The site considered here, on a bacterial phosphoribosyl-ATP pyrophosphatase, posed a problem of mixed chemistry. Its helices presented greasy side chains, many carboxylates and some arginines, and a loop offered exposed backbone. A binder had to cover the nonpolar surface without burying charges or polar groups unpartnered.

The target sequence was: MNQDDIITLLYETLQERKNADPKKSYVAGLYKRGTKQIAKKMGEEAVELVIDAMRLDAQPDKKKRRESFTEEAADLMFHLLVLLAHHDVPPEDVFDVLRQRLGVGGLVEKASRSQENPE

The starting binder was this nanobody: QVQLQESGGGLVQPGGSLRLSCAASGRIDDDSAMSWFRQAPGKEREFVAVAAWSGIIKFYADSVQGRFTVSRDDAKNTVYLQMNSLKPEDTAVYYCAIRMPGSRRERPIYWGQGTQVTVSS

Predicted structure:
Amino acid sequence: MNQDDIITLLYETLQERKNADPKKSYVAGLYKRGTKQIAKKMGEEAVELVIDAMRLDAQPDKKKRRESFTEEAADLMFHLLVLLAHHDVPPEDVFDVLRQRLGVGGLVEKASRSQENPE
Amino acid sequence: QVQLQESGGGLVQPGGSLRLSCAASGRIDDDSAMSWFRQAPGKEREFVAVAAWSGIIKFYADSVQGRFTVSRDDAKNTVYLQMNSLKPEDTAVYYCAIRMPGSRRERPIYWGQGTQVTVSS
């Protein structure tokens, strides 16, 4: 398994957990409680990341501050992926939005349209 | 709280095999990460292997890839490390660790006390 594919692997595993026992799986429990609970958890992680960012600014050379910040960033990303999976939005759709904002999708589409509609 | 007990360590010749076990005293969420770490004398503790998501997701340190296999028996709350083709460099105290799922405040790491593995002629 290529480590660069961790987002894809995690998303596929999160989709599989829709069929898991909510009493045995944290993620299945989140799905059972629904969008409000998942969004609440994601919001909590976002606040914790802000706090860890401020603590890291205050002590930028402290290894434990950097580790805590990184762990909280991972927690936020994890719960965002749970929310995406709950609504069947693949991470690639999010990445496509980001590519469009950078002009990547538009550049490719523009090149294709030049072939179809020459002036 | 979860208590972890490792077992299965010992003395083995190079090329030999050992199977380590780590039993947890309490219920382990299927989404927990159950890991093995090791620490050789005078060195820092290093990651060896992890079994997450009831063993669906497994990762190994490069130094043990292809030789070690991690597995879980969630009915017994136990993680295993099958160590094959052992080398003197694998000599260390092996520790089991569990990271529970959830937010950081709900996600403590529990450590076992370790079991010694010695690979020597």

Nobody measured binding; every structure and outcome below came from a prediction model. Positions are numbered sequentially along each chain, without an antibody numbering scheme.

At the outset, the binder's CDR1 lay along the target's K23 to V27, CDR2 covered the patch around L10 and T13, and CDR3 reached toward the acidic helices. Each candidate was built on the current lead and compared with it.

## Candidate 1: positions 31 and 102

The mutations were D to S at position 31 in CDR1 and G to D at 102 in CDR3. D31 had salt-bridged the target's R17 and hydrogen-bonded to S25 and the backbone of Y26 and V27, while G102 grazed Y26, D75 and H79. The predicted verdict on binding was strongly unfavorable. No reliable pose emerged, perhaps because a well-connected carboxylate vanished while another appeared near the target's D75.

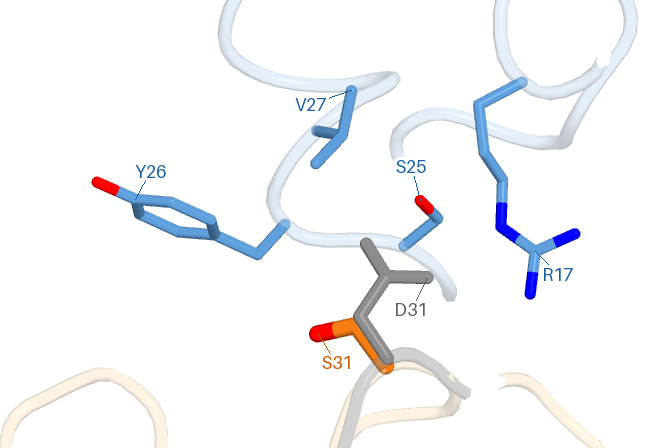
D to S at 31, laid onto the earlier pose near R17 and S25 to V27, with the old side chain gray, the new one orange and target residues blue. These views use one predicted model apiece and draw its polar contacts as dashes; the text counts only contacts that most of the models share.

## Candidate 2: positions 103 and 104

In CDR3, S to L at position 103 accompanied R to S at 104. S103 had brushed the target's Y26, K41, E45 and D75; R104 paired with D52 and E72 and hydrogen-bonded to S68. The modelled complex was likely much looser than the lead's. The binder could not be placed confidently, which could reflect lost charge pairing, leucine in polar surroundings, or both.

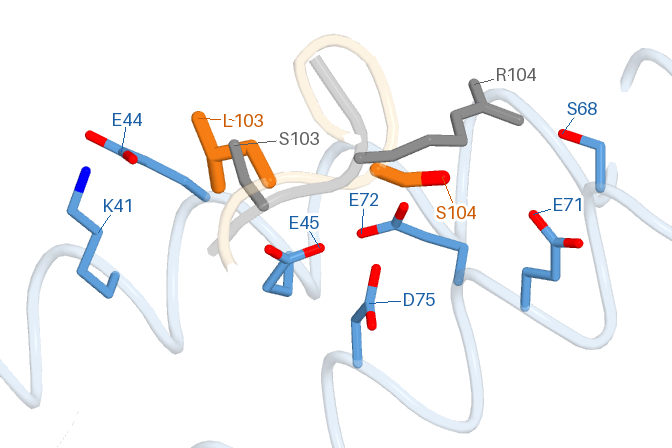
S to L at 103 and R to S at 104, with target residues including K41, E45, S68 and E72.

## Candidate 3: position 103

Here the only mutation was S to D at position 103, in that lightly touching spot near the target's K41, E45 and D75. With it, predicted binding would probably be severely compromised. No dependable pose remained. A larger, negative side chain may have fitted poorly so close to two carboxylates.

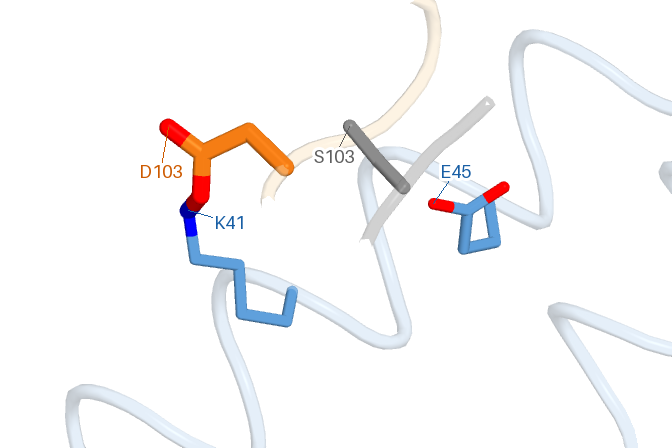
S to D at 103, beside the target's K41 and E45.

## Candidate 4: positions 56 and 108

I to R at position 56 in CDR2 came with P to R at 108 in CDR3. I56 had skimmed the target's E16 and R17, and P108 had no lasting contact. The computed verdict was favorable, and this became the lead. R56 formed a salt bridge with E16, R108 found no steady partner, and the binder's W53 lost contact with L10. The new charge pair was a plausible explanation, though neither mutation was tested alone.

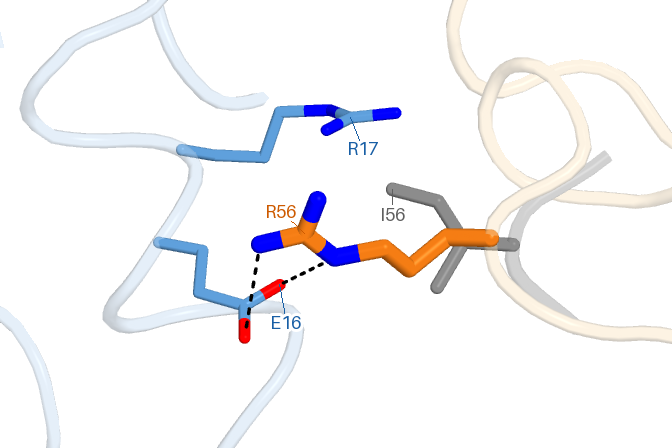
I to R at 56, beside the target's E16 and R17.

## Candidate 5: positions 30, 31, 54 and 103

This candidate combined D to S at position 30, D to E at 31, S to R at 54 and S to M at 103. D30 had made a backbone hydrogen bond with the target's K24, D31 held R17 and the loop, S54 grazed R17, and S103 now hydrogen-bonded to E45. The complex was predicted to be far looser. With no trustworthy pose, a disturbed CDR1 and repulsion between the new arginine and R17 were only guesses.

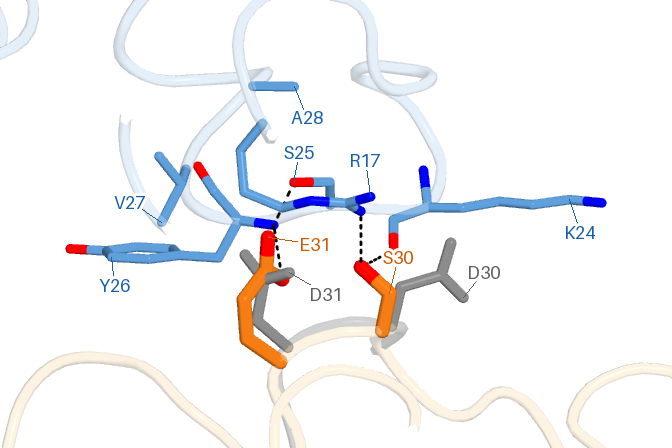
D to S at 30 and D to E at 31, with the target's R17 and K24 to A28.

## Candidate 6: position 105

R to K at position 105 replaced a CDR3 arginine that lay against the target's E48 and paired with its charge. Modelled binding would probably be unaffected, so the lead stayed. Lysine kept the salt bridge, suggesting that either positive group could serve in this pose.

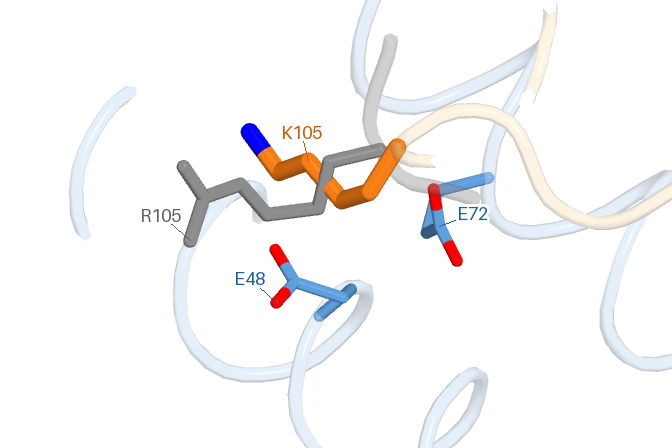
R to K at 105, near the target's E48 and E72.

## Candidate 7: position 53

W to Y at position 53 changed the CDR2 ring resting on the target's T13, L14, R17, V27 and F78, where the binder's backbone also hydrogen-bonded to R17. The predicted verdict was favorable, and tyrosine was carried forward. Y53 packed against L10, T13 and R17. The smaller ring may have seated more comfortably, but its reduced contacts did not explain the gain.

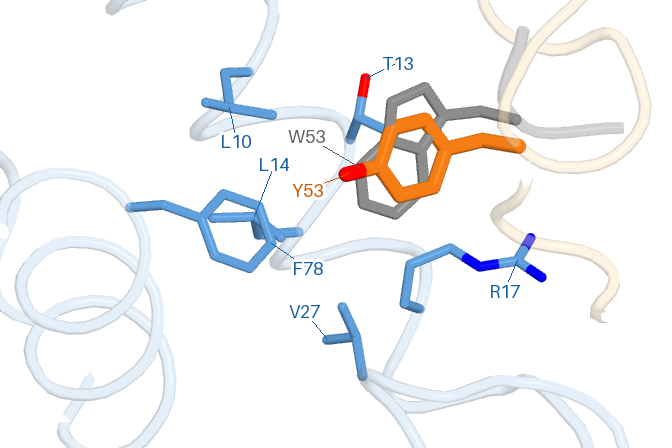
W to Y at 53, among the target's L10, T13, L14, R17, V27 and F78.

## Candidate 8: positions 56 and 106

R to H at position 56 was paired with E to D at 106. R56 had leaned on the target's T13 and salt-bridged E16, while E106 paired with K41. The modelled complex was likely about as tight as the lead's, and neither mutation was kept. H56 hydrogen-bonded to E16, and the shorter D106 hardly reached K41. New hydrogen bonds from the binder's S54 and S103, to R17 and E45 respectively, may have compensated.

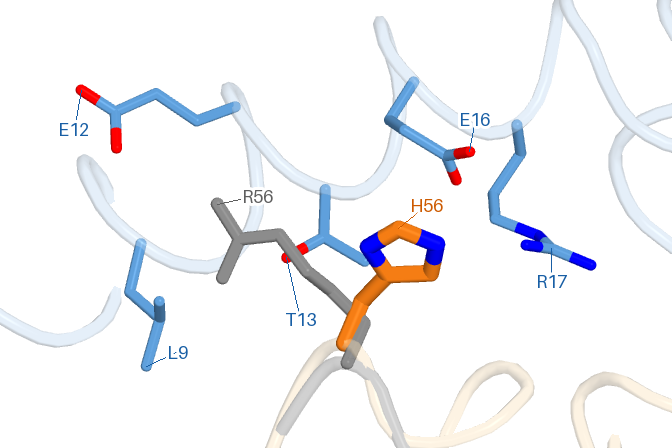
R to H at 56, with target residues including T13, E16 and R17.

## Candidate 9: positions 27, 31, 57 and 102

The mutations were R to N at position 27, D to Y at 31, I to T at 57 and G to P at 102. R27 had rested on the target's K24, D31 held R17 and the loop, I57 covered L9 and T13, and G102 brushed Y26 and D75. Predicted binding would probably suffer greatly. The model found no convincing arrangement. Tyrosine could not supply aspartate's charge, but all three loops had changed at once.

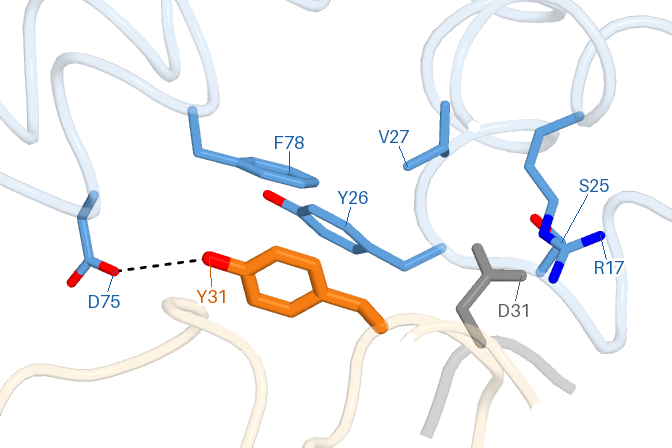
D to Y at 31, with target residues including R17, S25, Y26 and V27.

## Candidate 10: positions 30, 53, 56 and 108

D to S at position 30 and Y to G at 53 joined two reversions, R to I at 56 and R to P at 108. D30 had engaged the target's K24, Y53 covered L10, T13 and R17, R56 paired with E16, and R108 had no stable partner. The computed verdict was heavily unfavorable, with no credible pose. Removing both the ring and the salt bridge plausibly left CDR2 little to hold.

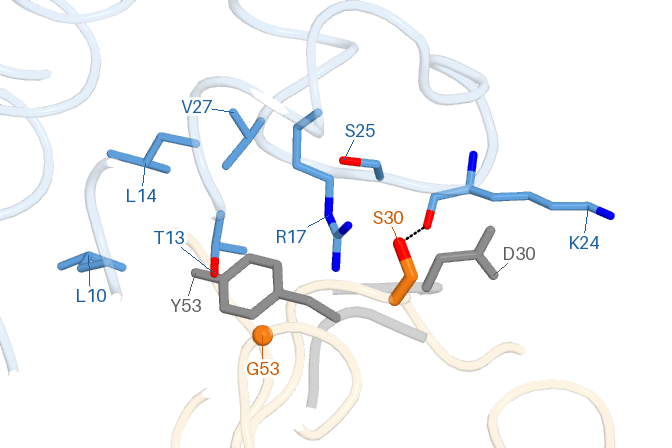
Y to G at 53 and D to S at 30, with target residues including L10, T13, R17 and K24.

## Candidate 11: positions 31, 54, 102 and 104

This one carried D to N at position 31, S to F at 54, G to L at 102 and R to N at 104. D31 had paired with the target's R17, and R104 with E48, D52 and E72; S54 and G102 made only glancing contact. The predicted complex was likely far looser, and its geometry was uncertain. Neutralizing charges at both ends of the interface could have been responsible, as could the added bulk.

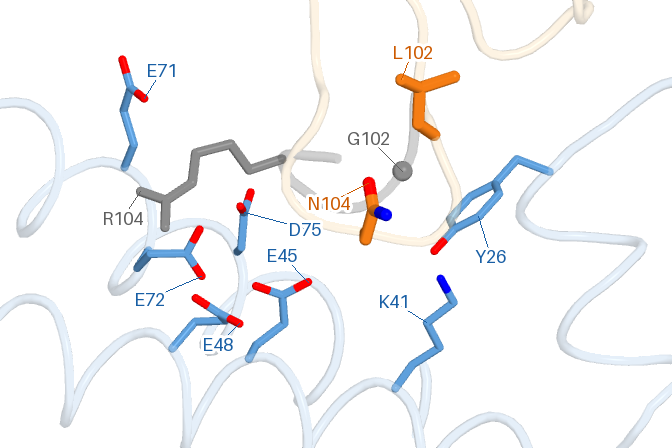
R to N at 104 and G to L at 102, laid onto the earlier pose near target residues including Y26, E48, E72 and D75.

## Candidate 12: positions 54, 100, 104 and 106

S to G at position 54 came with M to E at 100, R to P at 104 and E to S at 106. S54 had grazed the target's R17, M100 had no regular contact, R104 engaged the acidic cluster, and E106 paired with K41. Modelled binding would probably be compromised. None of the new residues held a contact, so the missing CDR3 salt bridges were a reasonable suspect.

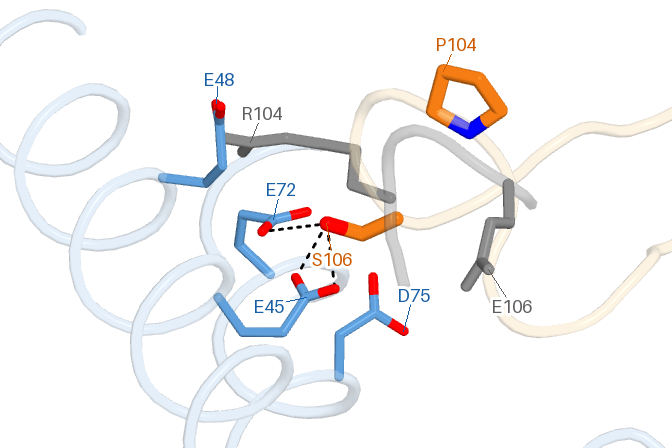
R to P at 104 and E to S at 106, with the old binder laid onto the new pose near the target's E45, E48, E72 and D75.

## Candidate 13: positions 54, 59, 101 and 109

The mutations were S to D at position 54, F to N at 59, P to I at 101 and I to Y at 109. S54 had skimmed the target's R17 and P101 lay on Y26, while F59 and I109 lacked steady contacts. The predicted verdict was favorable, and all four entered the lead.

The pose shifted. I101 reached the target's F78 as well as Y26, and Y109 packed against E71 and hydrogen-bonded to it. D54 still only grazed R17, and N59 stayed free. The binder's R99 gained salt bridges with E71 and D75, while R104 let go of D52, S68 and E72. Fuller nonpolar packing and a reseated CDR3 may have helped, though no single mutation could be credited.

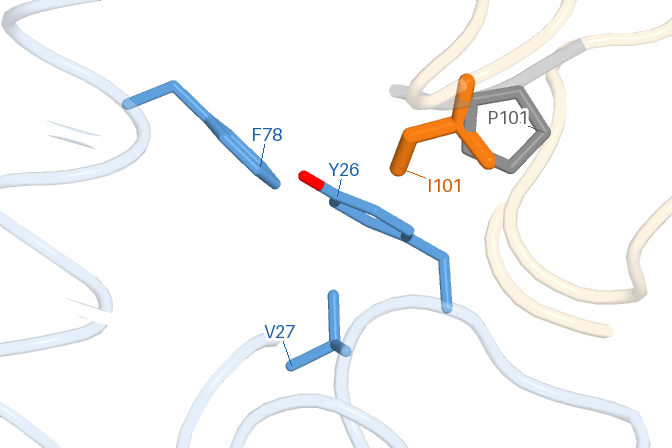
P to I at 101, beside the target's Y26, V27 and F78.

## Candidate 14: position 99

R to A at position 99 removed the CDR3 side chain that now paired with the target's E71 and D75. The modelled complex was likely no different in strength, and the lead was retained. Alanine made no lasting contact, while the binder's R105 left E48 and the like-charged R55 to rest on S68 and E71. An arginine-rich loop may have had enough alternatives to absorb the loss.

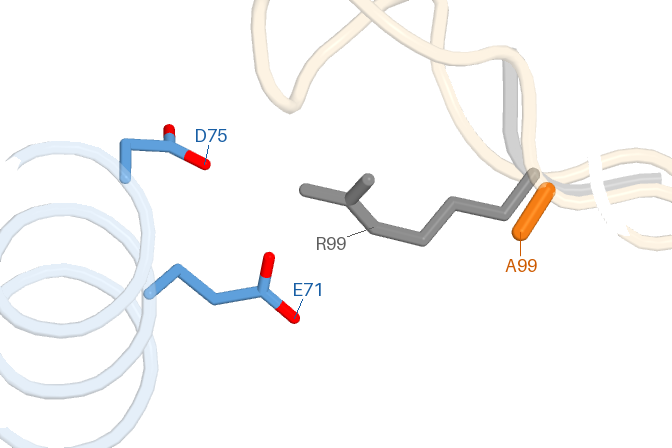
R to A at 99, near the target's E71 and D75.

## Candidate 15: positions 31 and 53

D to E at position 31 accompanied Y to I at 53. D31 had held the target's R17 and S25 to V27, and Y53 covered L10, T13 and R17. Predicted binding would probably be badly compromised. E31 kept the salt bridge but lost the hydrogen bond to V27's backbone, and I53 packed only on T13. The binder's R27 and D29 also lost hydrogen bonds to the loop. Despite new salt bridges elsewhere, the longer acid or the missing ring apparently spoiled the fit.

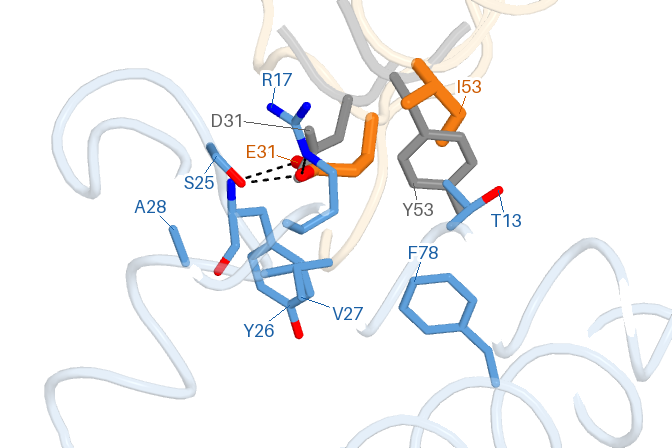
D to E at 31 and Y to I at 53, with target residues including T13, R17, Y26 and V27.

## Candidate 16: positions 53, 54, 57 and 101

This candidate had Y to L at position 53, D to S at 54, I to V at 57 and I to Q at 101. Y53 had covered the target's L10, T13 and R17, D54 brushed R17, I57 touched L9, and I101 lay on Y26 and F78. The computed verdict was strongly unfavorable. L53 packed only on T13, with a backbone hydrogen bond to R17, while the other three kept their neighbors. Losing the ring, or putting a polar amide against aromatic residues, may have been costly.

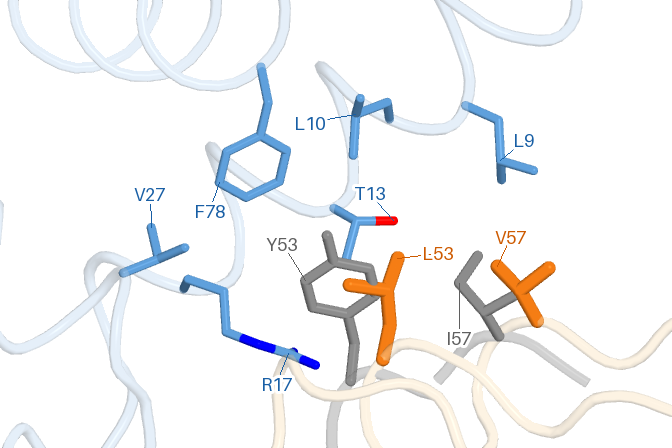
Y to L at 53 and I to V at 57, with target residues including L9, L10, T13 and R17.

## Candidate 17: positions 102 and 109

G to F at position 102 came with Y to I at 109. G102 had just reached the target's Y26, and Y109 hydrogen-bonded to E71. The complex was predicted to be looser. F102 packed on Y26 and H79, but I109 lost E71, and the binder's R27 and R99 released K24 and D75 respectively. The new packing seemingly did not repay those losses.

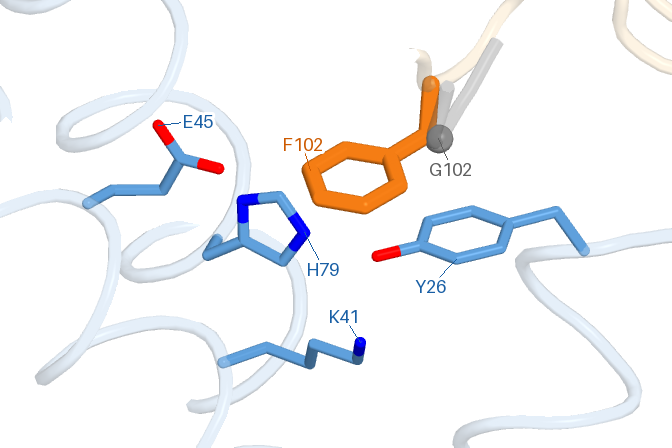
G to F at 102, near the target's Y26, K41, E45 and H79.

## Candidate 18: positions 53, 59, 104 and 109

The mutations were Y to F at position 53, N to F at 59, R to P at 104 and Y to R at 109. Y53 had covered the target's L10, T13 and R17, and Y109 engaged E71; N59 and R104 had no steady partners. Modelled binding would probably be weakened. F53 kept the packing and added F78, and F59 reached M1 and L9. However, R109 and P104 held nothing, and the binder's R99 lost E71, hinting that the trouble lay in CDR3.

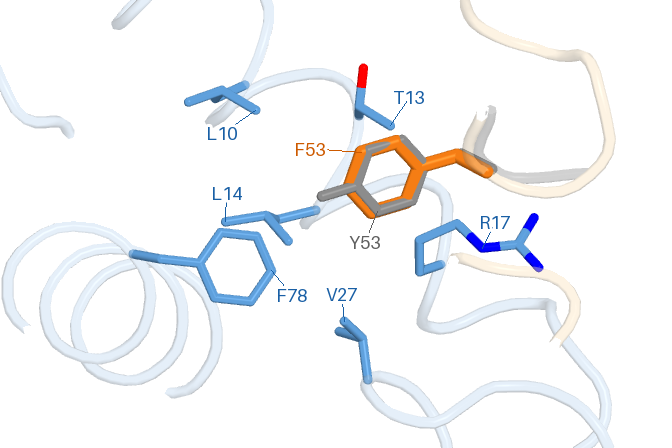
Y to F at 53, among the target's L10, T13, L14, R17, V27 and F78.

## Candidate 19: positions 56 and 57

R to T at position 56 was combined with I to M at 57. R56 had paired with the target's E16, despite the nearby positive R17, and I57 rested on L9. The predicted verdict was unfavorable. M57 still touched L9, but T56 scarcely reached E16, and the binder's R27 lost K24. Threonine was probably too short to engage E16 as arginine and histidine had.

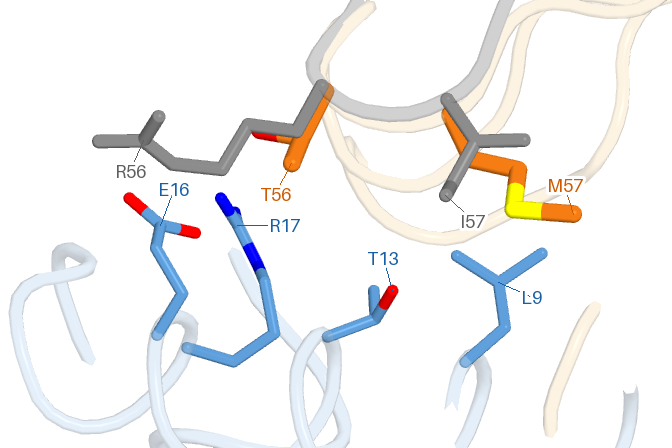
R to T at 56 and I to M at 57, with the target's L9, T13, E16 and R17.

## What the target asked for

The best design was candidate 13, which had a confidently modelled interface and was predicted to bind far better than the start. It carried the new residues Y53, D54, R56, N59, I101, R108 and Y109.

Its sequence was: QVQLQESGGGLVQPGGSLRLSCAASGRIDDDSAMSWFRQAPGKEREFVAVAAYDGRIKNYADSVQGRFTVSRDDAKNTVYLQMNSLKPEDTAVYYCAIRMIGSRRERRYYWGQGTQVTVSS

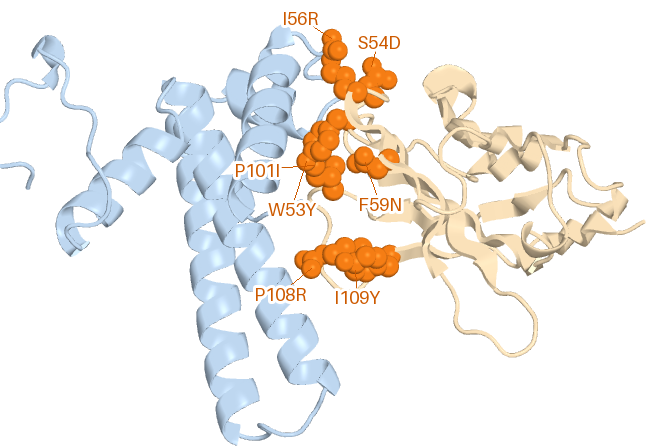
The final complex, with the target pale blue, the binder pale orange and side chains that differ from the start as orange spheres.

The predictions favored an intact CDR1, with R27, D29 and D30 along the target's loop and a short acid at 31 linking R17 to that loop's backbone. Every candidate that replaced D31 fared far worse, although each also had other mutations.

In CDR2, they favored an aromatic ring at 53 over the target's L10, T13 and R17, with tyrosine preferred to tryptophan. Position 56 suited a long hydrogen-bond donor able to reach E16, and 57 supplied a nonpolar contact with L9.

In CDR3, the favored design set a hydrophobic residue at 101 against the target's Y26 and F78, and tyrosine at 109 against E71. Positive charge met the acidic helices: the binder's R105 paired with E48, D52 and E72, and R108 had come to pair with E71, E72 and D75. Individual arginines appeared negotiable, since R99 could be removed with little predicted effect.

The clearest thing to avoid was aspartate at 103. With less certainty, because these mutations came in groups, the predictions also argued against replacing G102, losing the ring at 53 or the tyrosine at 109, and stripping away several charge pairs at once.